# Mutating a minibinder against a TfoX N-terminal domain-containing protein

The target was a TfoX N-terminal domain-containing protein.

Target sequence: MKIPHPEKESMDFFQSLVPEDTRVTVRPMFGNISAFVNGNMFFGLFGNDLFLRLSDEDRKGLLRNKGASVLEPMKGRPMKDYVVVPKAWRDRPETVSSWITKALEWSSKLPPKKTKK

Starting binder: MPDFEKMTEEELVEYLREQGGNALYAAFQLLDAAKKKSPEAAKKVREALHKVFSDAEIDFIEDMVDSQ

The predicted pose of the binder on its target:
């Protein structure tokens, strides 16, 4: 199995969109990168695919967009809570930022996870 | 063993990234199997994972398993 590696452009785009919220931490993982709130991952990169963890309602709403998909790091094993934003949204950072806010708000209400061990 | 003396730095990096992907896959398969077997097996595997992977990496593996 090969884990994809983000290109510089994707990394820069991700970094530019990380919310300025003191509860948000950014952690590298498998050569990729993700943002966490209270230990819950909500926004990240898998290779050049930018993904969000969303409520059921928002997940369904995002998936109605052409080019959106469920995050599937392993073939046949989708991560149902996580959606990949359309590639075309790289030209619409305000749209992506609004969805990141939805992901942050929802994930901030989840039970805290222990990520500090 | 790859012929590392003839490989560029870029080729070595790619080889190592693929081995990291193999380790991730093994961790996922092991934790998935352990959780299906018992809570005790899952705990044992998690303790081993904490000696190899970061907390963020383990959280990603857990989410992959739990999202099935």
């Amino acid at each position: 199995m090969k884990i994809p590696h983000p290109e510089k452009e994707s990394m820069d785009f991700f970094q530019s969109l990380v919310p300025e919220d003191t509860r948000v931490t950014v952690r590298p993982m498998f050569g990729n990168i993700s943002a966490f709130v209270n230990g819950n991952m909500f926004f990240g990169l898998f290779g050049n695919d930018l993904f969000l963890r969303l409520s059921d309602e928002d997940r369904k709403g995002l998936l109605r967009n052409k080019g959106a998909s469920v995050l599937e790091p392993m073939k046949g094993r989708p991560m149902k809570d996580y959606v990949v934003v359309p590639k075309a949204w790289r030209d619409r950072p305000e749209t992506v930022s609004s969805w990141i806010t939805k992901a942050l708000e929802w994930s901030s209400k989840l039970p805290p996870k222990k990520t500090k061990k | 063993m790859p012929d590392f003396e003839k490989m560029t730095e870029e080729e070595l990096v790619e080889y190592l990234r693929e081995q990291g992907g193999n380790a991730l896959y093994a961790a996922f398969q092991l934790l998935d199997a352990a959780k299906k077997k018992s809570p005790e097996a899952a705990k044992k595997v998690r303790e081993a994972l904490h000696k190899v992977f970061s907390d963020a990496e383990i959280d990603f593996i857990e989410d992959m398993v739990d999202s099935q």

All structures and binding effects here were computed, and it would take experiments to confirm them.

## G21D/M64F

We begin with binder Gly21, a loop residue that grazed target Met1 and Ile3, and binder Met64, on helix 4, which lay against target Pro73, Met74 and Met79. When G21D/M64F was introduced, predicted binding improved, and this mutant became the current lead.

Asp21 met target Lys2 and made a backbone hydrogen bond with target Ile3. Phe64 kept the methionine's partners and added target Arg77. Either mutation could have supplied the gain.

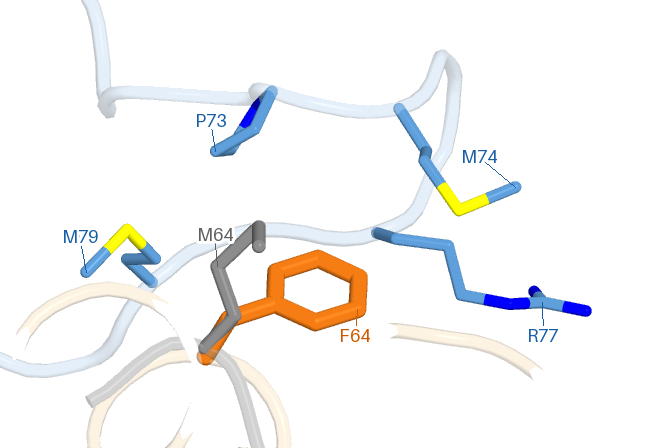
M64F, with the old side chain in gray, the new in orange, and target Pro73, Met74, Arg77 and Met79 in blue. In every panel, a dashed line is a polar contact in that particular model; only those that persist from model to model count as bonds in the text.

## D63K

On helix 4, Asp63 had a hydrogen bond to target Tyr82 and a salt bridge to target Lys113. Modelled in the complex, the D63K mutant seemed no different as a binder, so the current lead stayed.

Lys63 sat near the positive charges of target Arg53 and Lys113. It also leaned on target Met79 and Tyr82, while binder Asp59 took over the salt bridge, which perhaps offset the repulsion.

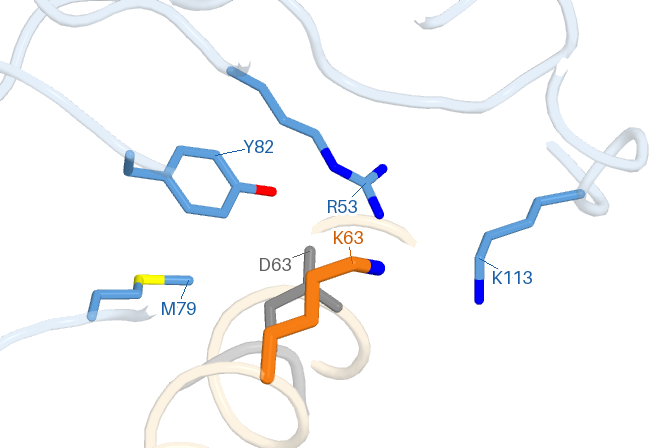
D63K beside target Arg53, Met79, Tyr82 and Lys113.

## N22S/D63E

The next mutant lengthened that same Asp63 and shortened Asn22, on helix 2, which touched target Met1 and hydrogen-bonded to its backbone. With N22S/D63E, binding rose in the model, and this became the current lead.

Ser22 preserved the backbone bond. Glu63 kept the aspartate's partners and added a salt bridge to target Arg53. Its longer reach plausibly helped, although the serine's share was not separated out.

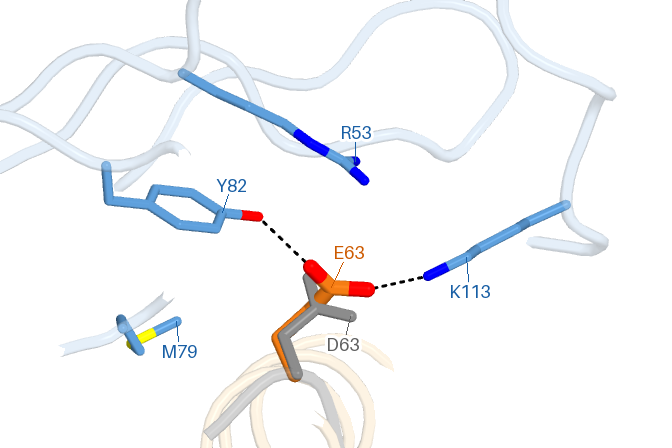
D63E among target Arg53, Met79, Tyr82 and Lys113.

## E63W

Glu63, now linked to target Arg53, Tyr82 and Lys113, was changed to tryptophan. The E63W mutant showed far poorer predicted binding.

The ring touched target Met41, Phe51, Leu71 and Met79 and still bonded to Tyr82, but the glutamate's salt bridges were gone. Since lysine had been tolerated here, bulk probably mattered alongside charge. Notice that broader contact did not mean a better design.

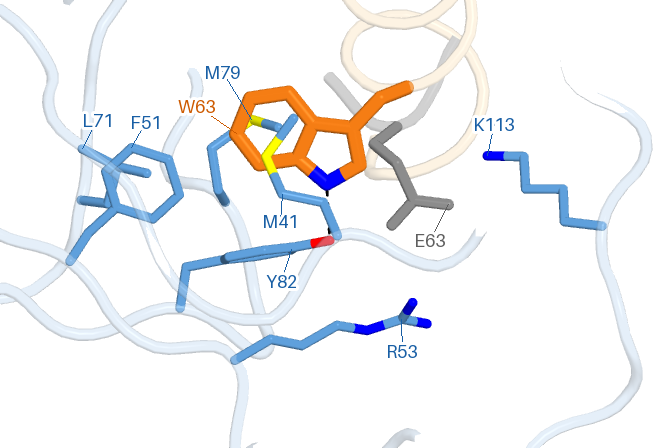
E63W with target Met41, Phe51, Arg53, Leu71 and Tyr82.

## S22M/D59Y

Ser22 held the backbone of target Met1, and Asp59, on helix 4, paired with target Lys113. The S22M/D59Y mutant was predicted to bind worse than the current lead.

Tyr59 gained packing and hydrogen bonds around target Asn40. Met22 found no stable partner, and nearby binder Leu24 and Tyr25 lost contacts. That suggested a cost along helix 2, though this pair alone could not establish it.

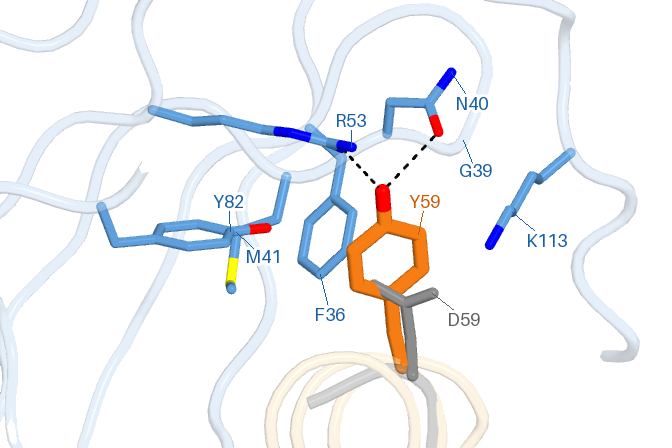
D59Y near target Phe36, Asn40, Met41, Arg53 and Lys113.

## A56T/F60W

On helix 4, Ala56 touched target Arg27, Met29 and Phe36. Binder Phe60 nestled among target Met29, Phe30, Met41, Phe46, Phe51, Pro73 and Met79. When A56T/F60W was introduced into the current lead, computed binding weakened sharply.

Thr56 lost target Met29, and Trp60 lost target Pro73 and Met79. The larger ring may have fitted this hydrophobic pocket poorly, or the branched threonine may have disturbed the helix.

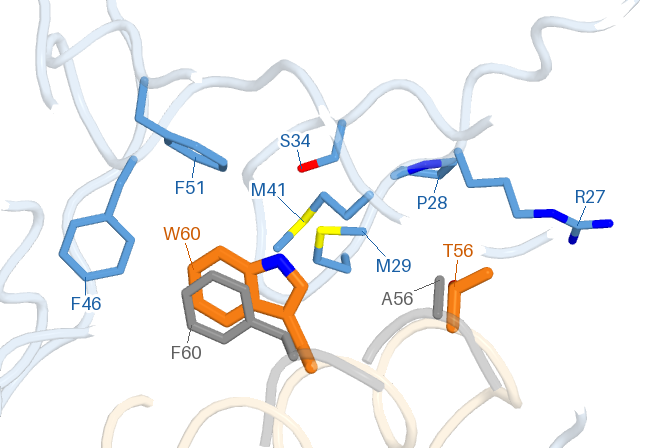
F60W and A56T with target Arg27, Met29, Met41, Phe46 and Phe51.

## D21G

In the current lead, Asp21 touched target Lys2 and hydrogen-bonded to target Ile3 and His5. The D21G mutant, modelled with the target, seemed a weaker binder.

Glycine kept the backbone bond to Ile3 but lost the other partners. This single mutation supported a role for the aspartate, probably through its side-chain contacts or a less flexible loop.

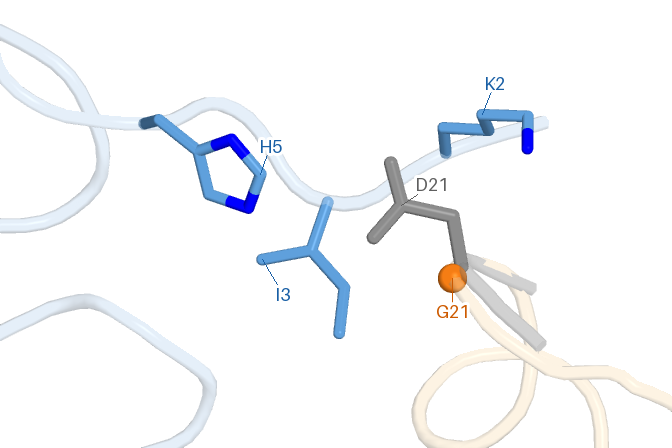
D21G beside target Lys2, Ile3 and His5.

## L24E/E57L

Leu24, on helix 2, rested on target Ile3, Phe30 and Phe46. Glu57, on helix 4, lay against target Met29 and Phe30 and hydrogen-bonded to the latter's backbone. With L24E/E57L, binding dropped steeply in the model.

No reliable bound arrangement emerged, so there were no new contacts to interpret. Placing a charge among hydrophobic residues and removing a hydrogen bond were both plausible costs.

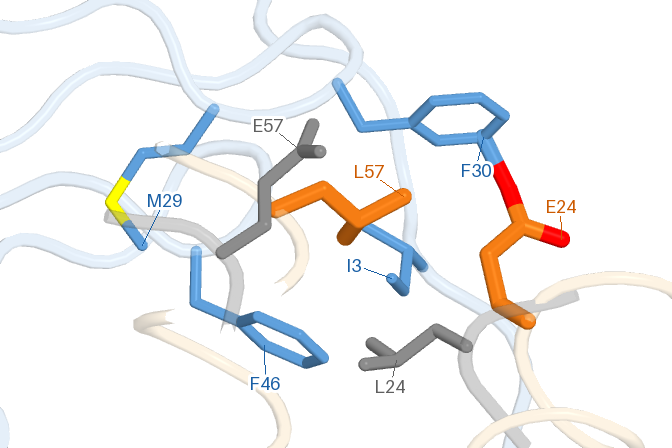
L24E and E57L with target Ile3, Met29, Phe30 and Phe46.

## Y25I

Tyr25, on helix 2, spanned target Met1, Lys2, Ile3 and Met74 and hydrogen-bonded to the backbone of target Pro73. The Y25I mutant showed much poorer predicted binding.

Of those partners, isoleucine retained only the methionines. Hydrophobicity alone apparently could not replace tyrosine's reach and hydroxyl group.

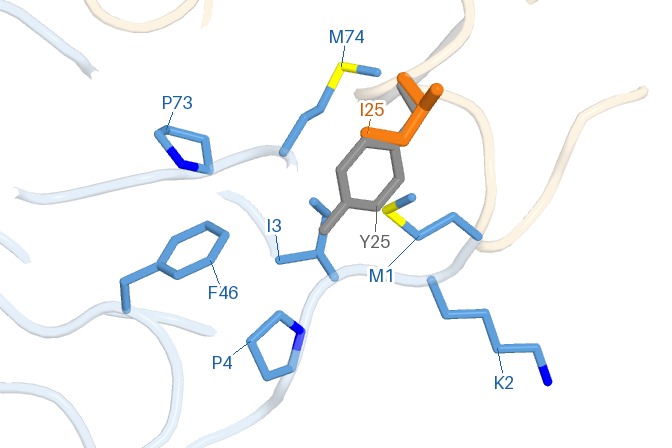
Y25I among target Met1, Lys2, Ile3, Pro73 and Met74.

## F60L/F64Q

Binder Phe60 occupied the hydrophobic pocket, while Phe64, a turn along, covered target Pro73, Met74, Arg77 and Met79. The F60L/F64Q mutant was predicted to bind worse.

Leu60 reached only target Met29, Phe30 and Met79. Gln64 gained a backbone hydrogen bond with target Arg77 but lost target Pro73. Reduced packing at either position could have explained the decline.

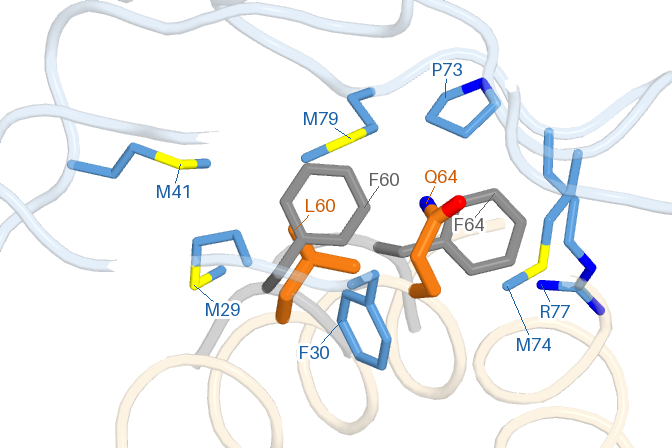
F60L and F64Q with target Met29, Phe30, Pro73, Arg77 and Met79.

## E57M/F60Y

Here we return to binder Glu57, bonded to the backbone of target Phe30, and binder Phe60 in its pocket. When E57M/F60Y was introduced, predicted binding was greatly weakened.

The binder could not be placed with confidence. Methionine could not reproduce the glutamate's hydrogen bond, and tyrosine brought a hydroxyl toward greasy surroundings, so either might have been responsible.

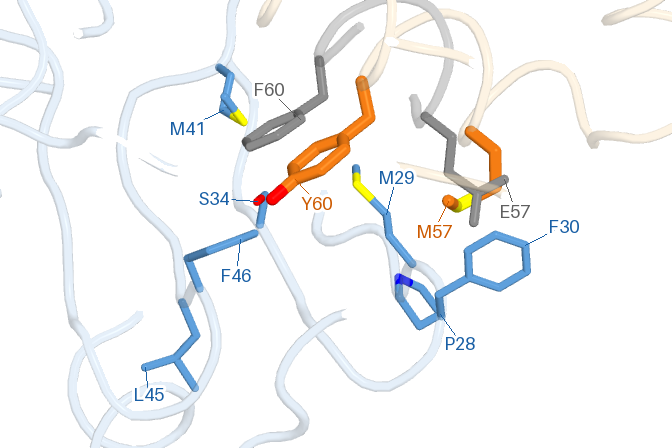
F60Y and E57M with target Met29, Phe30, Met41 and Phe46.

## E57I

Binder Glu57, next to target Met29 and Phe30, was then mutated alone. Modelled with the target, E57I seemed a far weaker binder.

Again the complex was uncertain. Every hydrophobic replacement at this position had now accompanied that result, suggesting that the bond to the target backbone helped anchor helix 4.

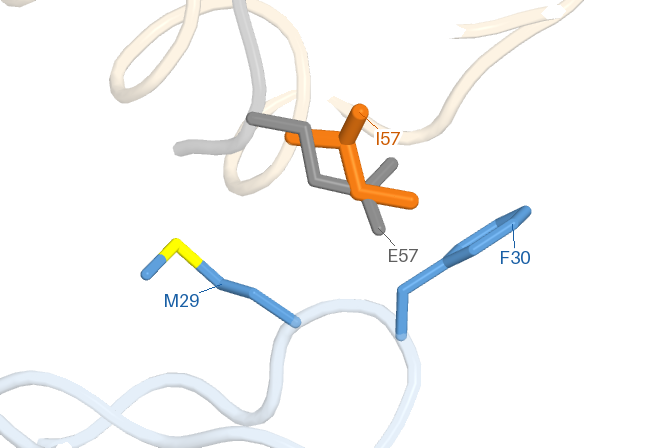
E57I beside target Met29 and Phe30.

## S22K

Binder Ser22, hydrogen-bonded to the backbone of target Met1, became lysine. With S22K, modelled binding fell a long way.

Like methionine before it, Lys22 made no lasting contact. Binder Leu24 lost target Phe46, and binder Tyr25 lost target Lys2 and Ile3. A short polar residue seemed to help seat the target's N-terminal segment.

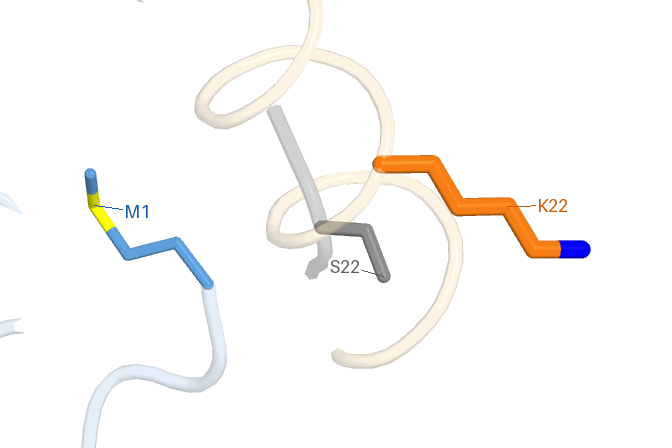
S22K next to target Met1.

## D21N/F64Y

Binder Asp21 engaged target Lys2, Ile3 and His5, and binder Phe64 lay on the target loop around Met74. The D21N/F64Y mutant showed far poorer computed binding.

Asn21 lost the bond to target His5. Tyr64 kept its packing and added a bond to the backbone of target Arg77, while binder Asp55 and Ala56 lost contacts. These modest shifts did not readily explain so large a drop.

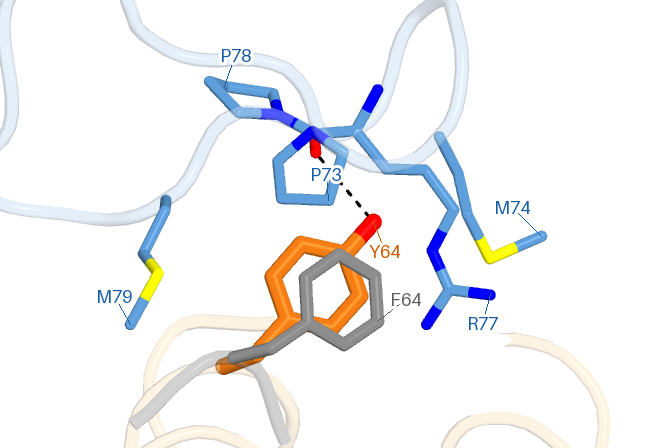
F64Y among target Pro73, Met74, Arg77, Pro78 and Met79.

## Y25V/F53V

Binder Tyr25 bridged the target's N-terminus and its Pro73 loop, and Phe53, in a binder loop, touched target Phe30. The Y25V/F53V mutant was predicted to bind much worse.

Val25 kept only target Met1, Val53 scarcely reached its partner, and binder Ser22 lost its hydrogen bond. Valine was probably too short at one or both sites.

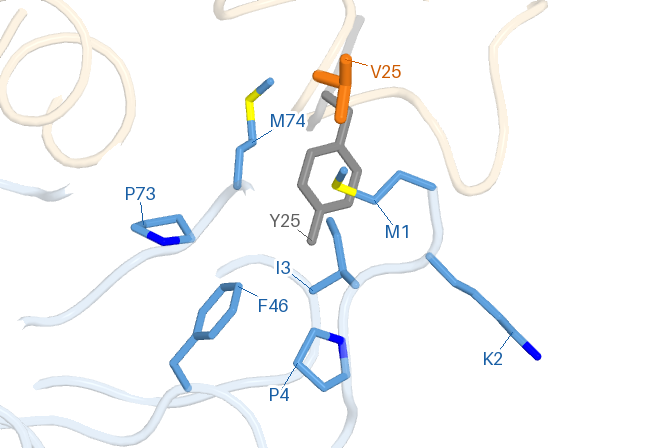
Y25V with target Met1, Lys2, Ile3, Pro73 and Met74.

## D59Y

Binder Asp59, salt-bridged to target Lys113, became tyrosine, this time with Ser22 intact. When D59Y was introduced, predicted binding improved, and the mutant became the current lead.

Tyr59 lay against target Phe36, Asn40, Met41 and Lys113 and hydrogen-bonded to target Asn40 and Arg53. That apparently outweighed the loss of the salt bridges from binder positions 59 and 63 to target Lys113. It also pointed to S22M as the liability in the earlier pair.

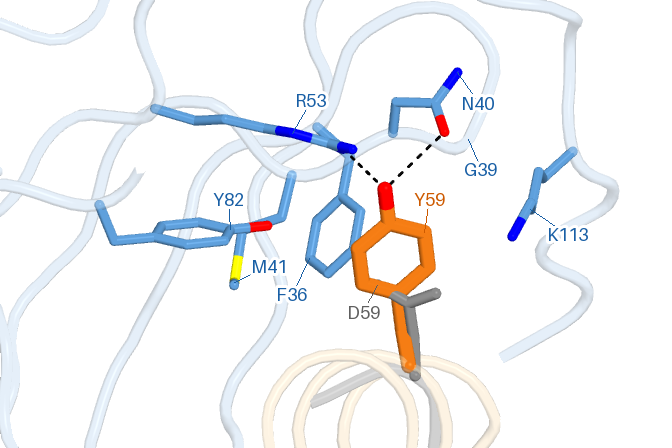
D59Y among target Phe36, Asn40, Met41, Arg53 and Lys113.

## G21D/N22S/D59Y/D63E/M64F

This combination ranked best overall, with a confidently modelled interface and far better predicted binding than the starting binder.

Final sequence: MPDFEKMTEEELVEYLREQGDSALYAAFQLLDAAKKKSPEAAKKVREALHKVFSDAEIYFIEEFVDSQ

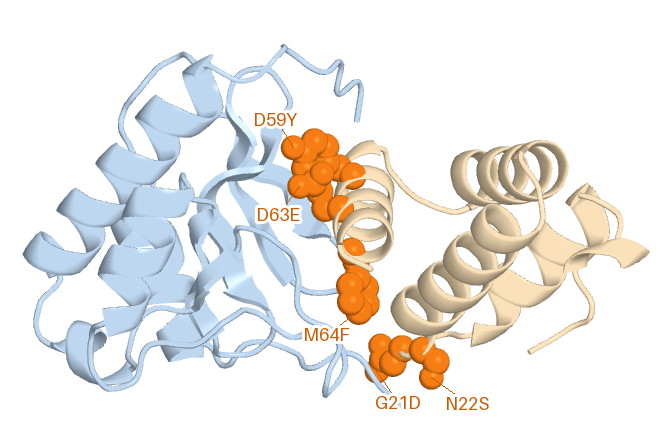
The final complex, with the target pale blue, the binder pale orange, and side chains that differ from the start as orange spheres.

So what did this target want? On binder helix 4, the predictions favored phenylalanine at 60 for the hydrophobic pocket, glutamate at 57 for the backbone of target Phe30, and tyrosine at 59 for both packing and hydrogen bonding. Glutamate at 63 and phenylalanine at 64 were also favored, although each arrived with another mutation. Facing the target's N-terminus, the preferred binder residues were aspartate at 21, a short hydrogen-bonding side chain at 22, tyrosine at 25 and, less certainly, leucine at 24.

The predictions argued against long side chains at 22, smaller aliphatic ones at 25, hydrophobic ones at 57 and tryptophan at 63. Every pair that replaced Phe60 or Phe64 also fared worse, so those rings looked worth keeping.